Client: The target is a GIY-YIG nuclease family protein from Streptomycetaceae. What is its site like?

Consultant: It is a set of beta strands with a neighbouring helix and loops. Every structure and binding effect we discuss comes from computation rather than measurement.

Client: Here is the target: MSTRGSFQKLVWHSTRSVALAHKVVPDVPGVYAYAELSELRGLAITRTWMYVGKGQSLSGRLNRHQVHLETNRLLRDWLHRSGERELHYAEVEVDMLDQAERDLISQLQPRFNRTRYAQHSLST

And the starting nanobody: QVQLVETGGGLVQPGGSLRLSCTASGFTFSDYEMNWVRQAPGKGLEWLSGIMANGGIEYYADSVKGRFTISRDNAKNTLYLQMNSLQPDDTAVYFCARVERTGSEFTIDYWGQGTQVTVSS

The predicted pose of the binder on its target:
């Protein structure tokens, strides 16, 4: 069954400096999402959500994606291709990280996440 | 029959504020993410901000974060953009845009005619 509670409104930021994201995001706990931008008729109008993650250190977690420590092969290969990318991120209190990540994965259905989290219900 | 109508543009001095509205009809507004985009004179479109269908996630381009706030009122089929600390570089036509979702792909499929914002001394 589901339980009802308020979904916490997060303050989101974005950057196109994906390769250097660890230098532009604060060293705080939070959630993030990578997107690939696509053009239609010369305009960048599509975001395809590729990966969602969380970390107690956003900058540290993002740095590890850019180096050989990243074990998700699809994400690692994608981060090294050419293309237009965005990173979106939000600070989240540590005790809310798991819930925020699960909610974001459910909303964005990112292509590279292999989610095996225990099920939970979105509150109404 | 999808219709998006932007209002609230105008002339404002640097440092000023404006609030844009976008009234939607012809579709179930509460089912769709909505975006704001702008086009400065002689330039391409610039995505500014998006808000998920039920208002839970709001996101912003770096160029406007901290100054612009997106919001929506699903009962009134209306999208808003509060713009503060406006500067001459914010001069543009501002468009409300509907976003269709297919899996992980979120694509703008309709826009309004736009409203002009001019920031000048």
């Amino acid at each position: 069954m589901s339980t009802r509670g308020s979904f916490q409104k997060l303050v989101w930021h974005s950057t196109r400096s994906v390769a250097l994201a660890h230098k532009v995001v604060p060293d705080v706990p939070g959630v993030y999402a990578y997107a690939e931008l696509s053009e239609l008729r010369g305009l960048a109008i599509t975001r395809t959500w590729m990966y969602v993650g969380k970390g107690q250190s956003l900058s540290g977690r993002l740095n590890r994606h850019q180096v050989h420590l990243e074990t998700n092969r699809l994400l690692r290969d994608w981060l090294h291709r050419s293309g237009e990318r965005e990173l979106h991120y939000a600070e989240v209190e540590v005790d809310m990280l798991d819930q925020a990540e699960r909610d974001l994965i459910s909303q964005l259905q990112p292509r590279f996440n292999r989610t095996r989290y225990a099920q939970h219900s979105l509150s109404t | 029959q999808v219709q998006l109508v932007e209002t609230g543009g105008g002339l404002v001095q640097p440092g000023g504020s404006l609030r844009l509205s976008c009234t939607a009809s012809g579709f179930t507004f509460s089912d769709y993410e909505m975006n704001w985009v702008r086009q400065a004179p002689g330039k391409g479109l610039e995505w500014l901000s998006g808000i998920m269908a039920n208002g839970g996630i709001e996101y912003y381009a770096d160029s406007v974060k901290g100054r612009f706030t997106i919001s929506r009122d699903n009962a009134k089929n209306t999208l808003y953009l509060q713009m503060n600390s406006l500067q001459p570089d914010d001069t543009a036509v501002y468009f409300c845009a509907r976003v269709e979702r297919t899996g992980s792909e979120f694509t703008i499929d309709y826009w309004g005619q736009g409203t002009q914002v001019t920031v000048s001394s």

Numbering runs sequentially along each chain. How do the two meet?

Consultant: The binder's CDR3 pairs with a target strand: its S104, F106 and I108 make backbone hydrogen bonds with target W49, R47 and I45. CDR2 rests against target W12, H88 and L108.

Client: Is the S104G variant predicted to bind less well than the start?

Consultant: Yes, far less well. Binder S104 hydrogen-bonds to target R111 as well as W49, and with glycine the complex has no reliable placement. Losing the hydroxyl and loosening the backbone may both undermine the strand pairing.

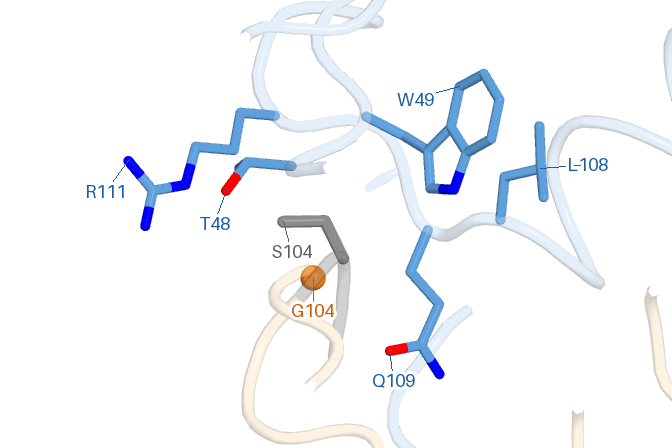
S104G near target W49 and R111, with the old side chain gray, the new residue orange and the target's residues blue. The close-ups each come from a single predicted structure, whose polar contacts are dashed; a bond that most other predictions lack is treated as absent in the text.

Client: Is E58W with R101Y, E105W and I108Y an upgrade or a downgrade?

Consultant: A large predicted downgrade. Binder E58 and E105 form salt bridges with target K9 and R111, which tryptophan cannot reproduce. The variant's position is too uncertain to give new contacts, so no single substitution can be blamed.

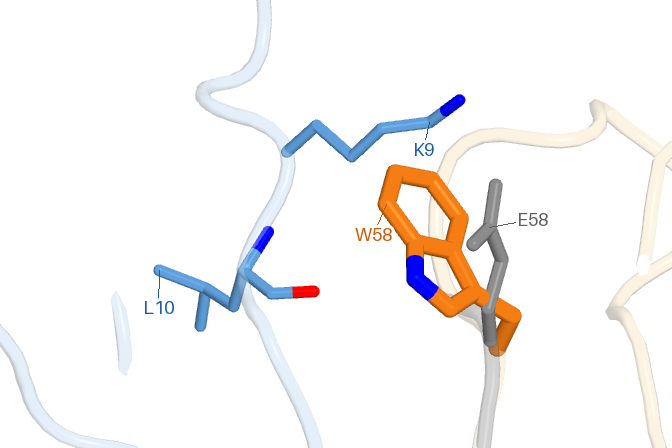
E58W beside target K9 and L10, with the variant laid onto the earlier design's pose.

Client: Is R101Q harmful or helpful to the complex?

Consultant: Helpful, by prediction, and it gives the best design so far. In CDR3, glutamine keeps arginine's hydrogen bond to the backbone of target Q107 and adds one to target Q119. A shorter, neutral amide that both donates and accepts seems to suit this polar spot.

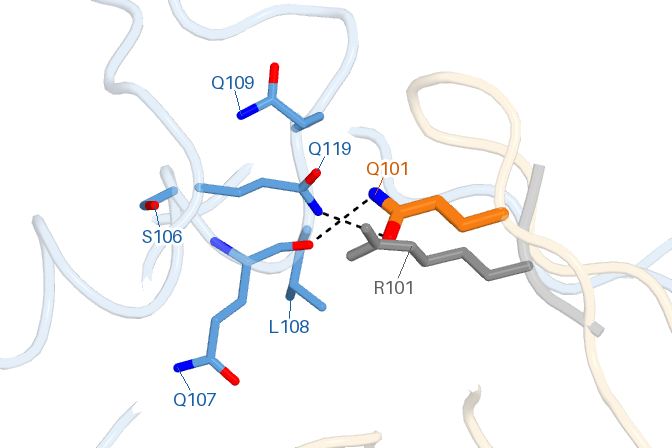
R101Q with target Q107 and Q119.

Client: With Q101 carried forward, does adding E58W, F106Q and I108L weaken binding?

Consultant: Yes, predicted binding is far weaker. Binder W58 trades a salt bridge for packing against target Q8, K9 and W12. Binder Q106 keeps the backbone pairing and hydrogen-bonds to target W49, but loses phenylalanine's contact with target L108. The new leucine lets go of target I45. Reduced hydrophobic contact along CDR3 is a plausible cause.

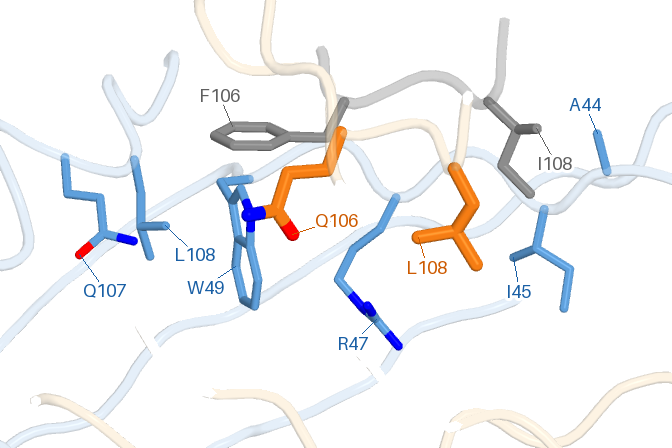
F106Q and I108L with target I45, R47, W49 and L108.

Client: Is N54K with F106Y and T107S a step up or down?

Consultant: A long step down in predicted binding. Beforehand, binder N54 and T107 hydrogen-bond to target Q107 and T46, while F106 lies against target W49 and L108. No dependable arrangement emerges afterwards, so the contacts cannot identify the cause.

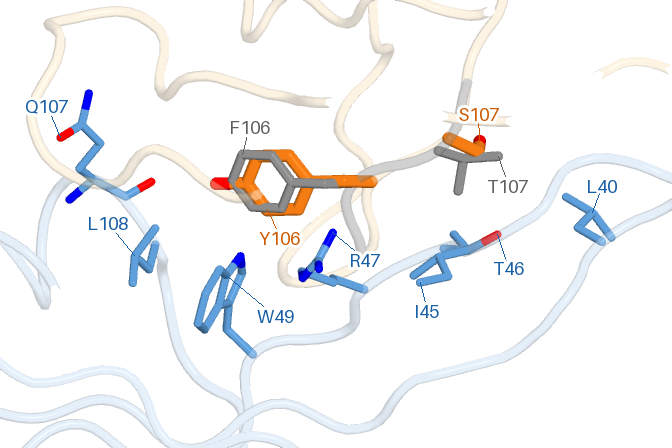
F106Y and T107S with target T46, R47, W49 and L108.

Client: Do G55R, Y59L, S104Q and T107M harm or help?

Consultant: They are predicted to harm it greatly. They remove the binder's Y59 ring from target R47, W49 and H88, along with the small hydroxyl side chains by target R111 and T46. Longer replacements may fit poorly along the strand, but the model cannot place this variant with confidence.

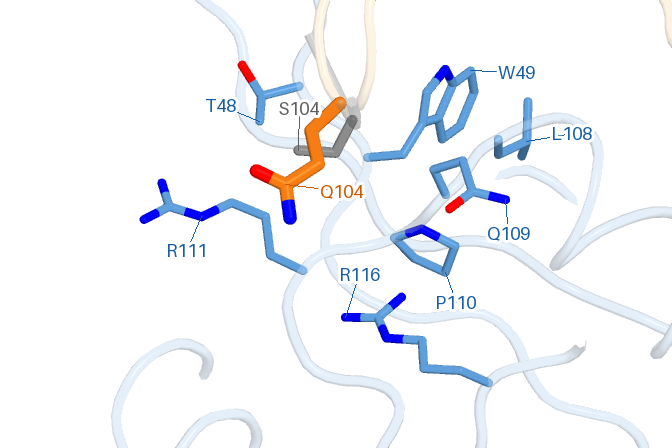
S104Q with target W49, P110 and R111.

Client: Does the variant with I57M, E105T and I108P bind less well than the best design so far?

Consultant: No, it is predicted to bind better, and all three are kept. In CDR2, flexible M57 retains target W12 and exchanges L104 for W49 and H88. Binder T105 hydrogen-bonds to target T48, giving up the R111 salt bridge. Proline has no backbone NH, and binder P108 loses the pairing with target I45 and touches A44 instead. Binder W47 and W111 gain contacts with target I45 and A44, while S104 loses its bond to target R111. The added packing may outweigh the lost polar bonds.

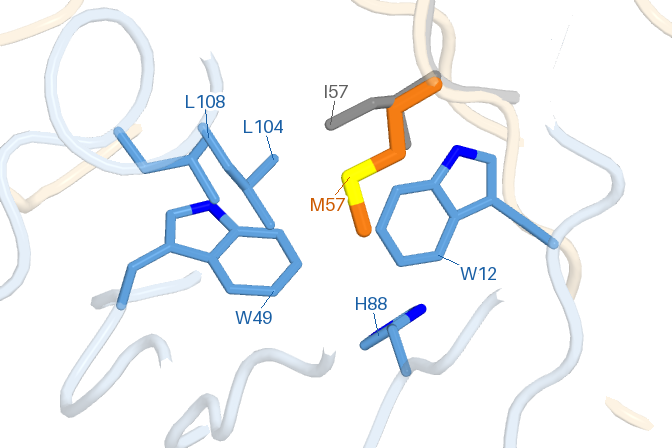
I57M with target W12, W49, H88 and L104.

Client: Are M52L, G56Y, E100R and T107S together an upgrade or a downgrade?

Consultant: A predicted upgrade, and all four carry forward. In CDR2, Y56 keeps glycine's backbone hydrogen bond to target W12 and lays its ring against target L10, D103, L104 and Q107. Binder S107 hydrogen-bonds to target T46, which threonine only grazes by this stage. Binder L52 covers target Q107 and L108 as methionine does, and position 100 makes no lasting contact either way. Binder N54 also picks up a bond to target Q107, and P108 moves onto target L40 and I45. The tyrosine is a tempting explanation, but it is not tested alone.

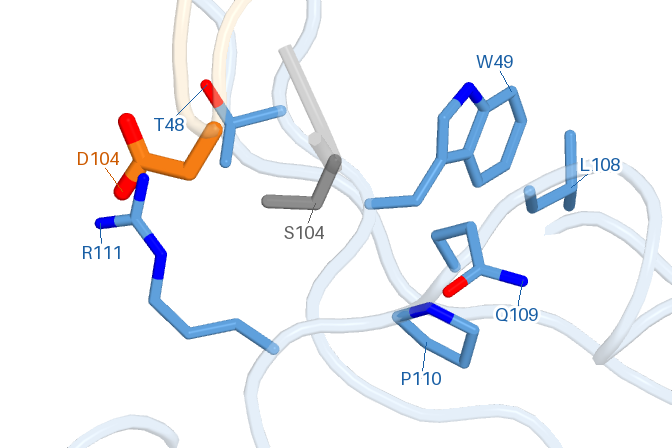
S104D beside target W49, P110 and R111, with the variant laid onto the earlier design's pose.

Client: Before those four substitutions enter, there is also a trial of Y59N, S104D and T107E, made on the design that has just gained M57, T105 and P108. Is it harmful or helpful?

Consultant: Very harmful, by prediction, and none is kept. Asparagine lacks the ring that binder Y59 sets against target R47, W49 and H88. Acids replace binder S104, beside target P110 and R111, and T107, near target L40 and T46. Burying those charges may be costly, though there is no trustworthy placement to confirm it. The best design so far remains the one with L52, Y56, R100 and S107.

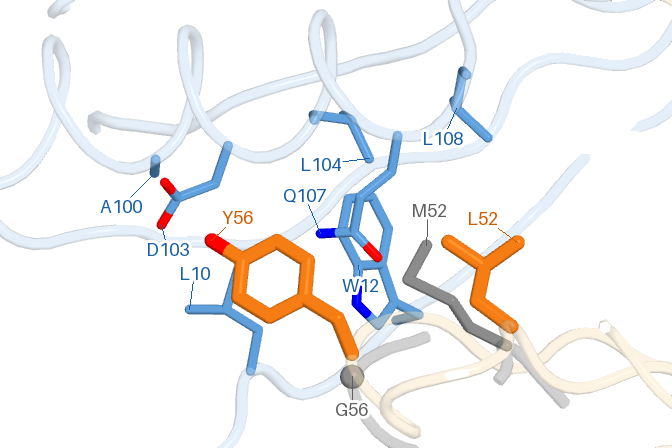
G56Y and M52L with target L10, W12, D103, L104, Q107 and L108.

Client: Does adding S30D, T105P and F106R make it bind less well?

Consultant: Yes, far less well in the model. Binder P105 touches target L40 and T46 but loses the T48 hydrogen bond. Binder R106 bonds to the backbone of target Q107 and L108, abandoning phenylalanine's packing and its pairing with target R47. Binder S104 also unpairs from target W49, so the strand seems to peel away. Position 30, in CDR1, has no steady contact before or after.

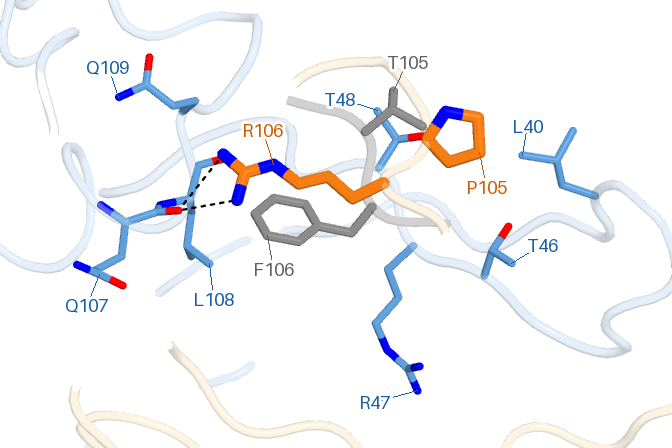
F106R and T105P with target T46, T48, Q107 and L108.

Client: Is L52Y with Y56H and S107Y an upgrade or a downgrade?

Consultant: A steep predicted downgrade. Binder Y52 adds hydrogen bonds to target Q107 and Q119, but H56 keeps only the backbone bond to target W12, losing tyrosine's packing. Binder Y107 touches target T46 without hydrogen-bonding, and N54 loses its bond to target Q107. The new bonds apparently cannot repay those losses.

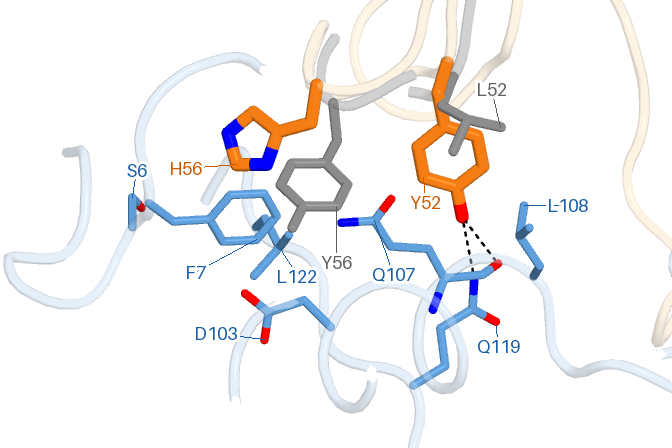
Y56H and L52Y with target D103, Q107, L108 and Q119.

Client: Are M57I, S104L and P108F harmful or helpful?

Consultant: Strongly harmful in the prediction. Binder M57 lies against target W12, W49 and H88, S104 against target P110 and R111, and P108 against target L40 and I45. Larger residues may crowd the two CDR3 sites, but the variant settles into no convincing arrangement.

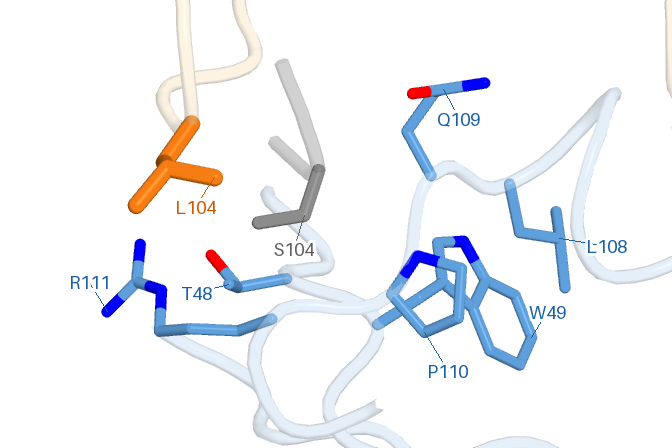
S104L near target W49, P110 and R111, with the variant laid onto the earlier design's pose.

Client: Does N54K alone weaken binding?

Consultant: No, it is expected to bind about as well, and N54 stays. This CDR2 lysine loses the hydrogen bond to target Q107 and only brushes Q107 and S121, while binder Y56 gains a bond to the backbone of target A100. Asparagine seems dispensable here, hinting that the earlier loss with N54K, F106Y and T107S has another source.

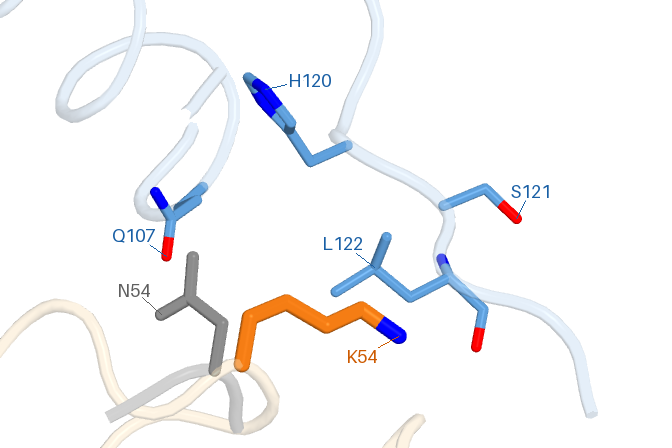
N54K with target Q107 and S121.

Client: Is N35G with G55K and S107P a step up or down?

Consultant: Far down, as modelled, and the binder shifts. Binder N35 and G55 only skim target I45 and K9, whereas S107 hydrogen-bonds to target T46. None of the replacements holds a steady contact, and binder N54 and Q101 lose their bonds to target Q107. Proline may distort CDR3, or glycine may loosen its support.

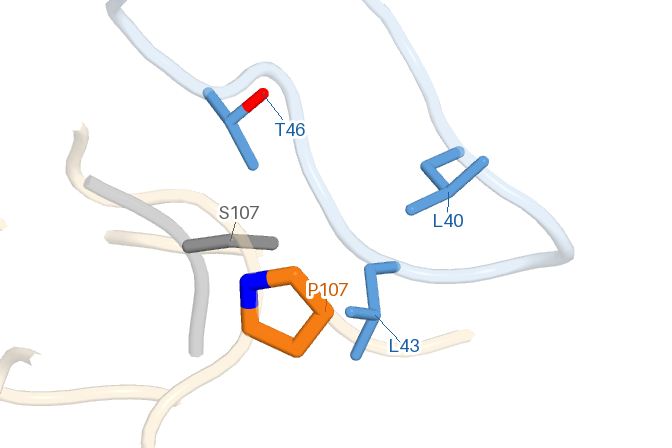
S107P with target L40, L43 and T46.

Client: Does P108W harm or help the complex?

Consultant: It is predicted to harm it badly. Tryptophan keeps contact with target I45 but swaps L40 for L43, and the binder's framework W47 loses target I45. New contacts from binder Y56 and T105 do not compensate. This hydrophobic patch seems to prefer a compact residue.

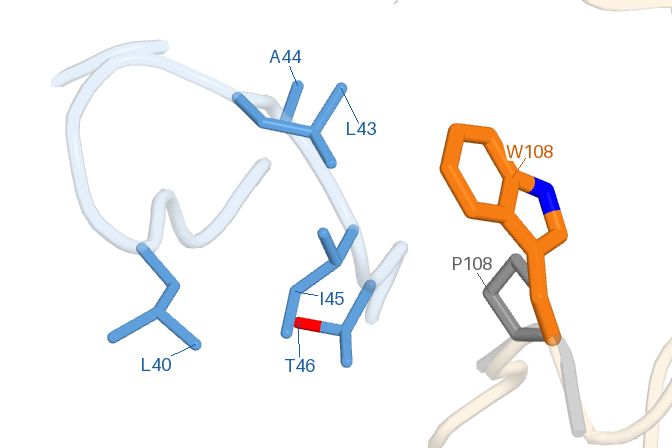
P108W with target L40, L43 and I45.

Client: Does the variant with T105I, F106Y and S107L bind less well?

Consultant: Yes, much less well by prediction. Binder I105 and L107 still touch target T48 and T46 but lack hydroxyls to bond with them. Binder Y106 keeps phenylalanine's contacts and adds a bond to the backbone of target Q107. Meanwhile binder N54 loses its bond to that residue, and P108 leaves target L40 and I45. The missing hydroxyls may matter, though the tyrosine could contribute too.

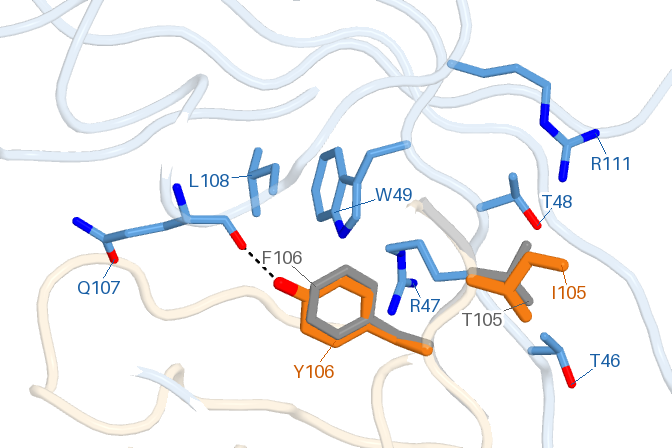
F106Y and T105I with target T48, W49, Q107 and L108.

Client: Which design is best overall?

Consultant: The one with M52L, G56Y, I57M, E100R, R101Q, E105T, T107S and I108P. It is predicted to bind far better than the start, with a confidently modelled interface.

Its sequence is: QVQLVETGGGLVQPGGSLRLSCTASGFTFSDYEMNWVRQAPGKGLEWLSGILANGYMEYYADSVKGRFTISRDNAKNTLYLQMNSLQPDDTAVYFCARVRQTGSTFSPDYWGQGTQVTVSS

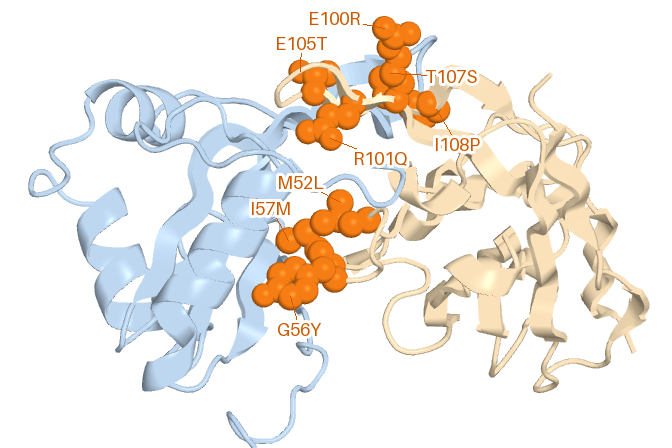
The whole final complex, with the target pale blue, the binder pale orange and side chains that differ from the start as orange spheres.

Client: What does this target want from a binder?

Consultant: The predictions favor a CDR3 that pairs with the backbone of target R47 and W49. On the binder, that means serine at 104, small hydroxyl residues at 105 and 107 facing target T48 and T46, phenylalanine at 106 against target W49 and L108, and compact proline at 108. Glutamine at 101 links target Q107 and Q119.

In CDR2, they favor broad packing: tyrosine at 56 and leucine at 52 against the target helix, with methionine at 57 and tyrosine at 59 over target W49 and H88. Binder E58 supplies a salt bridge to target K9, while position 54 tolerates lysine.

They disfavor glycine at binder position 104 and tryptophan at 108, each tested alone. On the weaker evidence of combined substitutions, they also disfavor larger residues at 104, proline at 105 or 107, and more polar replacements for F106.